The starting design was a 66-residue minibinder with three helices, set against a GNAT family acetyltransferase from Flavobacteriia.

Target sequence: MIQIIPITSRETYSVRHAVLRKGRPVEDCRFSGDELGTTFHLGAFEKDKIIGVATFLMNKDIDLEQIKHIKLHHCYQLRGMAVLEIAQGKGIGKKLLKHAEKLLKEKHIQSLWFNARVNATSFYENMGYEIVSEPFIIPKVGDHYKMMKLL

Starting binder sequence: QRWEDMTVEEKVQNVLRILAELLRRDPEFRAQVERKAGGEDPRAYLLREARQSLYAAQRAAQRRAQ

Folding the sequences together gives this model.
Amino acid sequence: MIQIIPITSRETYSVRHAVLRKGRPVEDCRFSGDELGTTFHLGAFEKDKIIGVATFLMNKDIDLEQIKHIKLHHCYQLRGMAVLEIAQGKGIGKKLLKHAEKLLKEKHIQSLWFNARVNATSFYENMGYEIVSEPFIIPKVGDHYKMMKLL
Amino acid sequence: QRWEDMTVEEKVQNVLRILAELLRRDPEFRAQVERKAGGEDPRAYLLREARQSLYAAQRAAQRRAQ
């Protein structure tokens, strides 16, 4: 049984480190905005072991060329989606997203957006997210698309 | 249809569909667009912005291929 539970920013570090910051100092697992009062983090647990994490930040501005300088006040951004390799293939990312979408809808949030690596776009498209930008490069990370869903 | 296989106009319509729904749902978003549009219909404003952005990206991609 997989349980999705709100967690602290520090509780994300083990999975963030293993998946997103492998081989780097633990301090590199701190993400900007982790401690904001409007930010929340979710952990996926198998029994007592955390196997997946995701972070959700309230975003005042979405970085879309088409709506520059227009603020989306009811918008969240997903960052730091990560699932341990040994736990992949169990739908953990889907469970994290569906739980977050429920929480965001309860808060009357209109949309969730993120920068998706190009090799993950099919996963998010199957979850109802749509590409809303041309591809762009994040230095040292690779090619991405901005993706968005209205909740 | 994959994004990379779409024409620019198909991409414009795809992005505009999402932005037009926001205009209907979100009064704050609508008010901001109306202020930027300066009297122009807000949907028409978003269409023009989306075209401008996506055609500029196509031109940039074509220059890199030359």

The binder's first helix lay across the target's strand residues Met148 and Leu150 and reached the loop carrying Glu130 and Glu134. Its second helix followed the target loop from Ile67 to His74, and its third faced the target's Gln66 and Glu134. Near the binder's N-terminus, Trp3 rested against the target's Ile131, Ser133, Glu134 and Tyr145.

All structures and binding effects described here came from calculation rather than measurement. Each trial made one swap in the template, meaning the best design so far, which at first was the starting design.

Trial 1, K11G, was predicted to diminish binding. Lys11, in the binder's first helix, had formed a salt bridge with the target's Glu134, whereas glycine held no steady contact. The binder's Trp3 also lost its hydrogen bond to Glu134. Losing the charge pair probably outweighed the new contacts elsewhere, and glycine also tends to destabilize helices.

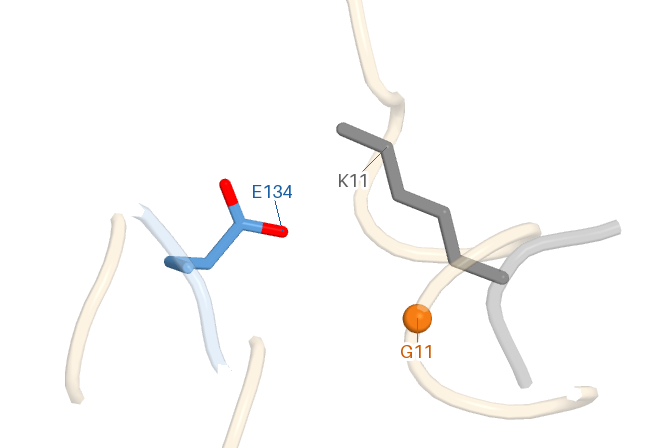
K11G beside the target's Glu134, with the old side chain in gray, the new one in orange and target residues in blue. Dashes in these pictures mark polar contacts in a single prediction; the text counts only contacts that most of the models share.

In trial 2, K36E left predicted affinity about the same. Lys36, in the second helix, had lain against the target's His69 and Ile70, and glutamate kept only Ile70. Tolerance of a reversed charge suggested that positive charge mattered little here.

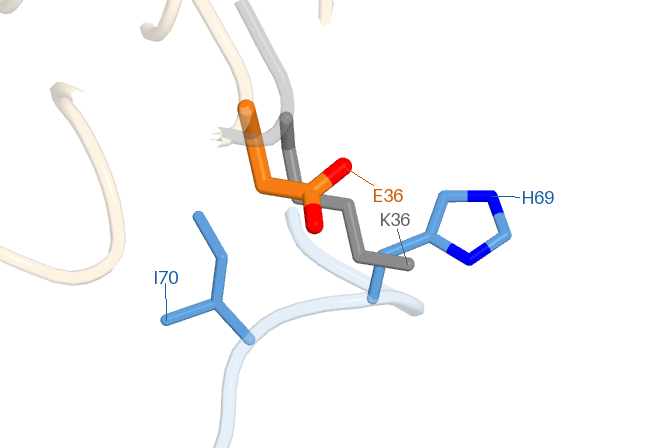
K36E with the target's His69 and Ile70.

Trial 3, A50H, made little difference to predicted binding. Ala50, in the third helix, had touched the target's Gln66, and histidine did likewise. The larger ring fitted but found no additional partner.

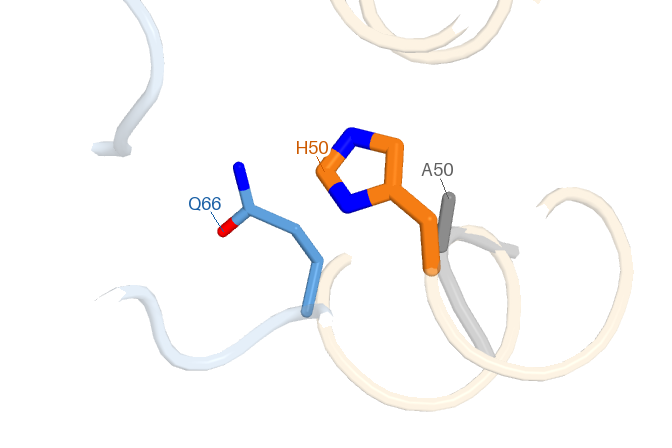
A50H with the target's Gln66.

With K11N in trial 4, predicted affinity was lower. Asparagine still hydrogen-bonded to the target's Glu134, but the salt bridge was gone, and the binder's Trp3 lost its hold on Ser133 and Glu134. Taken with the glycine result, this suggested that a long, positive side chain served Glu134 and helped seat Trp3 in a way that a short, neutral one could not.

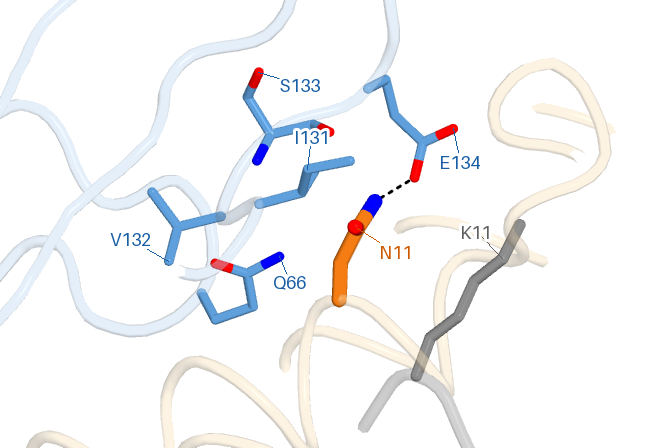
K11N with the target's Gln66 and the stretch from Ile131 to Glu134.

The calculation was essentially indifferent to L46F in trial 5. Leu46, in the third helix, had only grazed the target's Ile67, while phenylalanine settled against it. However, the binder's Phe29 lost Ile67, Val15 lost Gln66 and Gln32 stopped packing against Lys71, so the gains and losses may have cancelled.

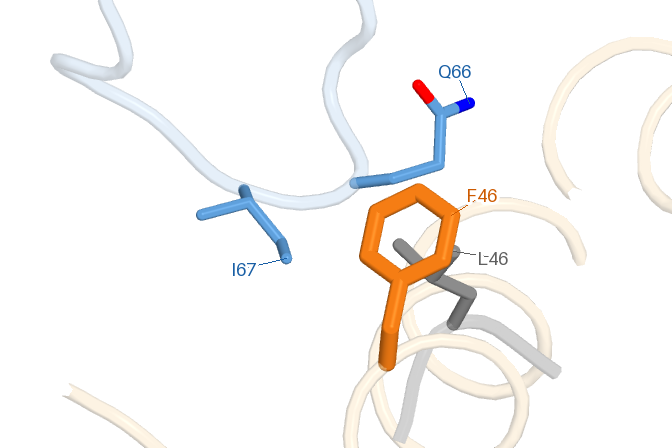
L46F with the target's Gln66 and Ile67.

Trial 6, L19I, was predicted to weaken binding greatly. Both side chains at this first-helix position contacted the target's Ile67. Elsewhere, the binder's Ile18 lost Leu150, and its Glu28 lost a hydrogen bond to His74. Isoleucine branches closer to the backbone and may have shifted how the helix sat, although the local contacts did not explain so large an effect.

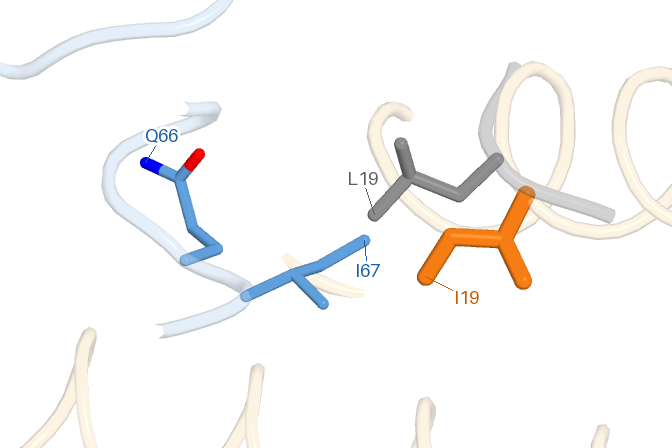
L19I with the target's Gln66 and Ile67.

Predicted affinity was much lower after I18T in trial 7. Ile18, in the first helix, had packed against the target's Glu130, Met148 and Leu150. Threonine still reached the latter two and hydrogen-bonded to Glu130. A smaller, polar side chain probably covered this hydrophobic strand surface poorly, and the new bond did not compensate.

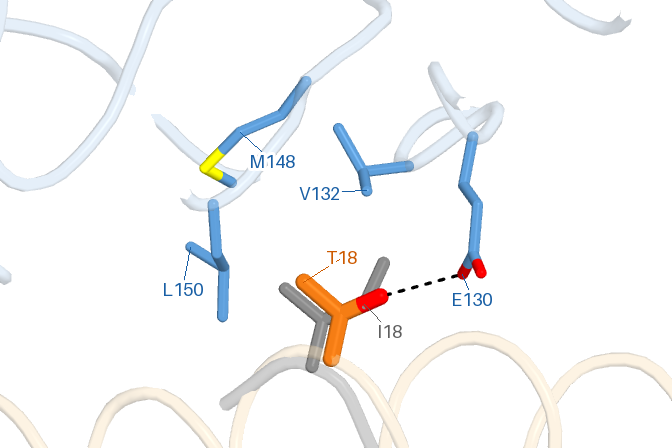
I18T with the target's Glu130, Val132, Met148 and Leu150.

R25W, in trial 8, was strongly disfavored by the calculation. Arg25, late in the first helix, had hydrogen-bonded to the backbone of the target's Leu151. Tryptophan lost that bond and merely brushed Gln110, while the binder's Phe29 lost Ile67. A rigid ring apparently could not replace arginine's flexible reach and hydrogen-bonding tip.

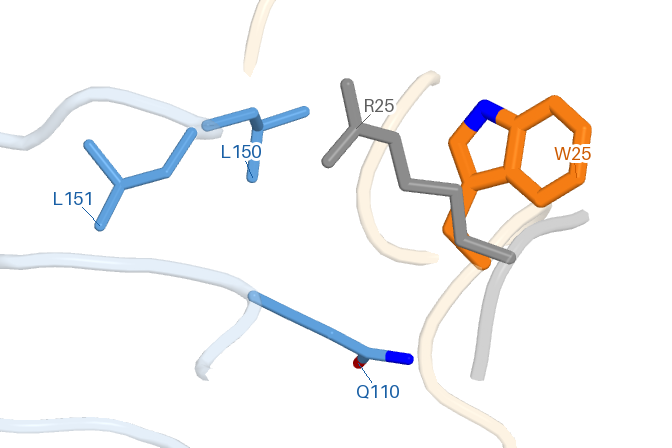
R25W with the target's Gln110, Leu150 and Leu151.

In trial 9, E49Y was predicted to diminish binding. Glu49, in the third helix, had scarcely met the target's Gln66, whereas tyrosine lay against both Gln66 and Ile67. The contacts did not explain the decline, a reminder that touching more of the target need not help.

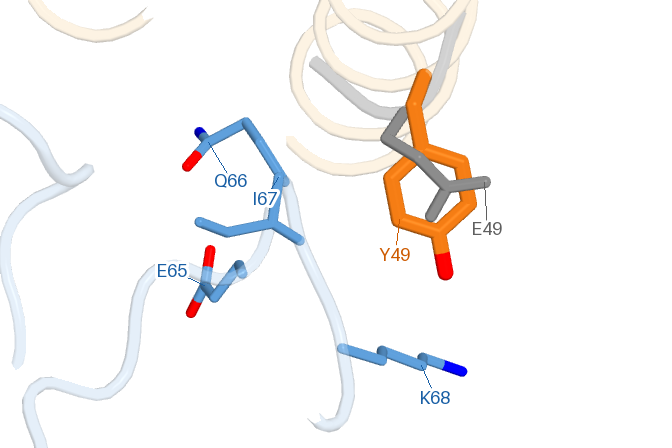
E49Y with the target loop from Glu65 to Lys68.

Trial 10, E4N, left predicted binding largely unchanged. Glu4, in the binder's N-terminal loop, had made only glancing contact with the target's Tyr145, and asparagine formed a hydrogen bond to it. Such a peripheral bond may add little because water competes for the same groups.

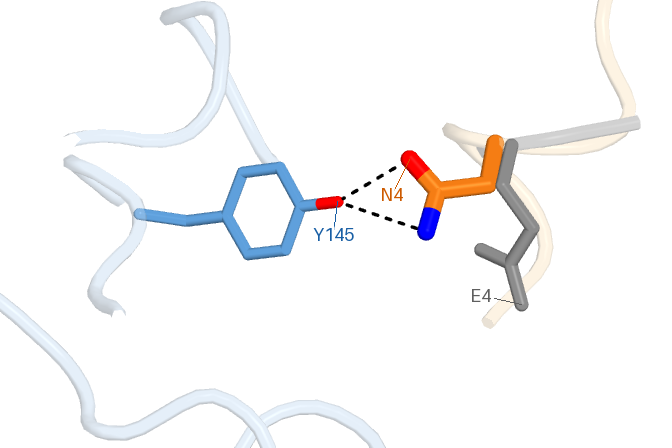
E4N with the target's Tyr145.

A50L, in trial 11, was predicted to boost binding and became the new template. Alanine had reached only the target's Gln66, but leucine also packed against Ile67. The binder's Leu19 gained Leu64, while Val15 lost Gln66 and Phe29 lost Ile67. Since histidine had neither reached Ile67 nor helped, the benefit probably came from a well-placed hydrophobic side chain rather than from size alone.

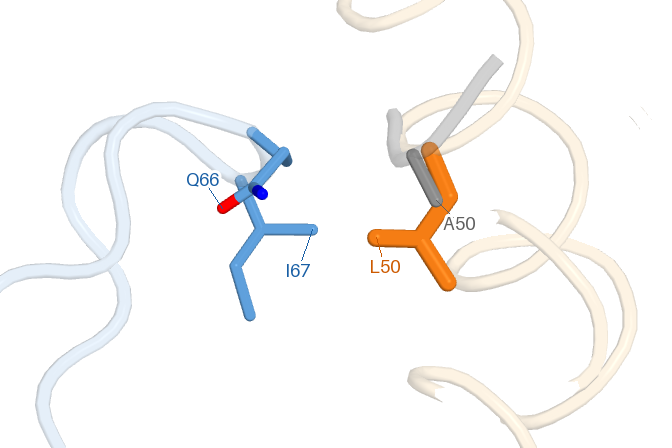
A50L with the target's Gln66 and Ile67.

Trial 12 added R25M to this template, and predicted affinity was far lower. Arg25 had by now been hydrogen-bonding to the target's Gln110 as well as the Leu151 backbone. Methionine packed against Leu150 and bonded to Gln110 through its own backbone, but lost Leu151. Length and flexibility seemed insufficient without arginine's polar end.

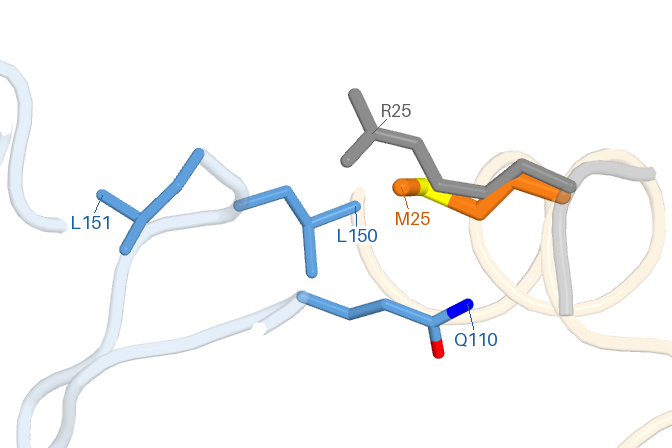
R25M with the target's Gln110, Leu150 and Leu151.

The calculation disfavored A57F in trial 13. Ala57, in the third helix, had rested against the target's Glu134, and phenylalanine extended to Pro135 too. The binder's Glu49 gained Ile67, but its Val33 lost Ile70. The ring may have nudged the binder out of position, though the contacts gave no clear cause.

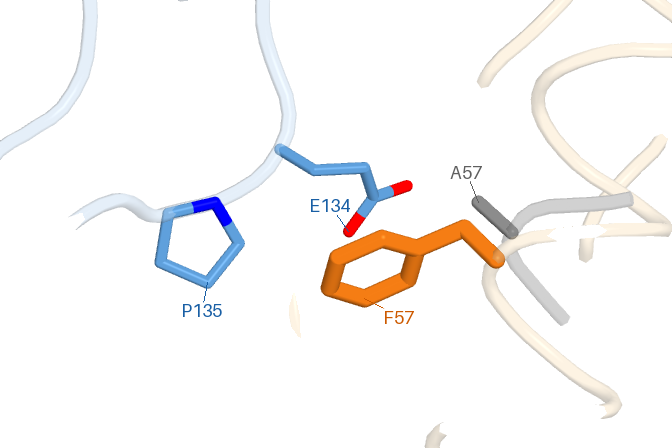
A57F with the target's Glu134 and Pro135.

In trial 14, R25V was predicted to weaken binding sharply. Valine gave up arginine's hydrogen bonds to the target's Gln110 and Leu151, retaining only a faint touch on Gln110. Aromatic, flexible and short branched replacements had all lost the Leu151 backbone bond, pointing to that bond, and perhaps the positive charge, as arginine's contribution.

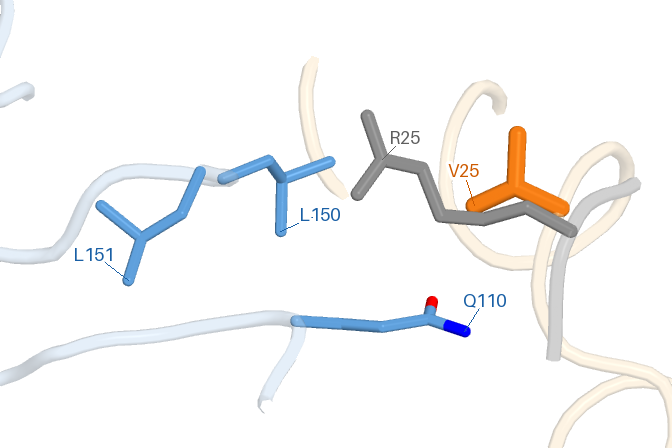
R25V with the target's Gln110, Leu150 and Leu151.

Predicted affinity was higher with L54F in trial 15, so the template now carried A50L/L54F. Leucine and phenylalanine both sat against the target's Gln66 and Glu134, and the broader ring may have filled the space between them better. The binder's Arg25 gained packing on Leu150 and its Gln32 a hydrogen bond to His73, while Leu19, Lys36 and Ala57 lost contact with the target's Leu64, His69 and Glu134, respectively. Some of the benefit could therefore have been indirect.

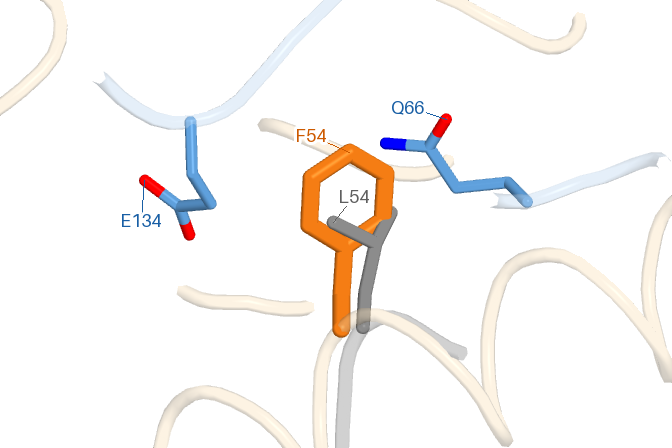
L54F with the target's Gln66 and Glu134.

Trial 16, N14Q, was predicted to strengthen binding and was also kept in the template. Asn14, in the first helix, had hardly reached the target's Glu130. Glutamine packed against it and hydrogen-bonded to the backbone of Ile131. Its extra methylene probably brought the amide comfortably within range of the target's main chain.

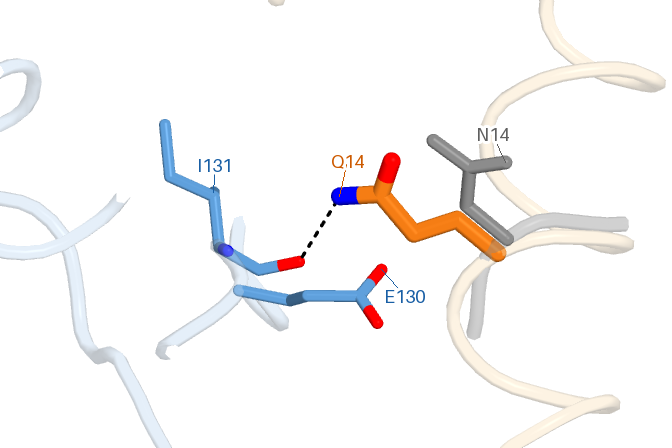
N14Q with the target's Glu130 and Ile131.

Q14R, in trial 17, produced no clear change in predicted affinity, and glutamine stayed. Arginine preserved the packing on the target's Glu130 and the Ile131 backbone bond, and added a salt bridge to Glu130. The binder's Trp3 gained contacts, but its Phe29 lost Leu72. The extra charge may have been redundant, since the binder's Arg17 already paired with Glu130.

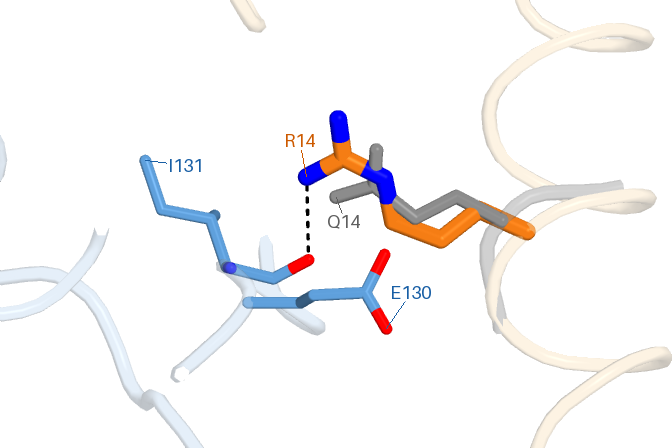
Q14R with the target's Glu130 and Ile131.

The best design overall carried N14Q/A50L/L54F. Its predicted affinity was far higher than that of the starting design, and its interface was modelled with confidence.

Final binder sequence: QRWEDMTVEEKVQQVLRILAELLRRDPEFRAQVERKAGGEDPRAYLLRELRQSFYAAQRAAQRRAQ

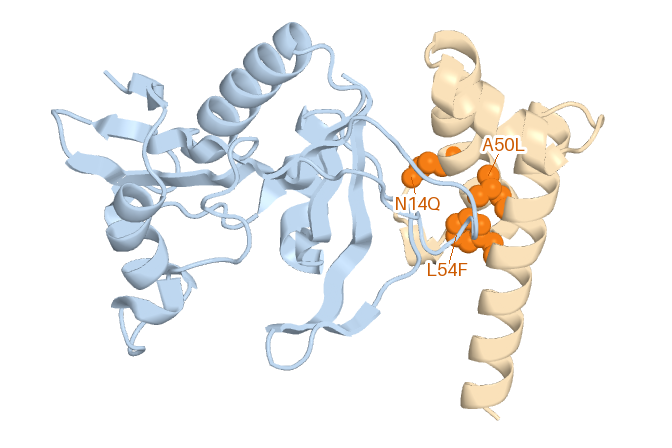
The whole final complex, with the target in pale blue, the binder in pale orange and the side chains that differ from the start as orange spheres.

For this target, the predictions favored a first helix that combined hydrophobic packing with long polar side chains. Binder position 18 called for a nonpolar residue such as isoleucine over the target's Met148 and Leu150, and position 19 preferred leucine to isoleucine. Around them, Lys11 paired with the target's Glu134, Arg25 reached Gln110 and the Leu151 backbone, and glutamine or arginine at position 14 reached the Ile131 backbone. On the third helix, the calculation preferred leucine at 50 against the target's Ile67 and phenylalanine at 54 between Gln66 and Glu134. The binder's Trp3, Arg17, Phe29 and Gln32 also lined the interface, but were never swapped.

The predictions argued against short, neutral residues at binder position 11, a small polar residue at 18, hydrophobic replacements for Arg25, and the aromatic rings tried at 49 and 57. Positions 4, 36 and 46 tolerated their swaps without benefit. Overall, the calculation favored keeping the first helix's hydrophobic and charged anchors while modestly enlarging selected side chains that already faced the target.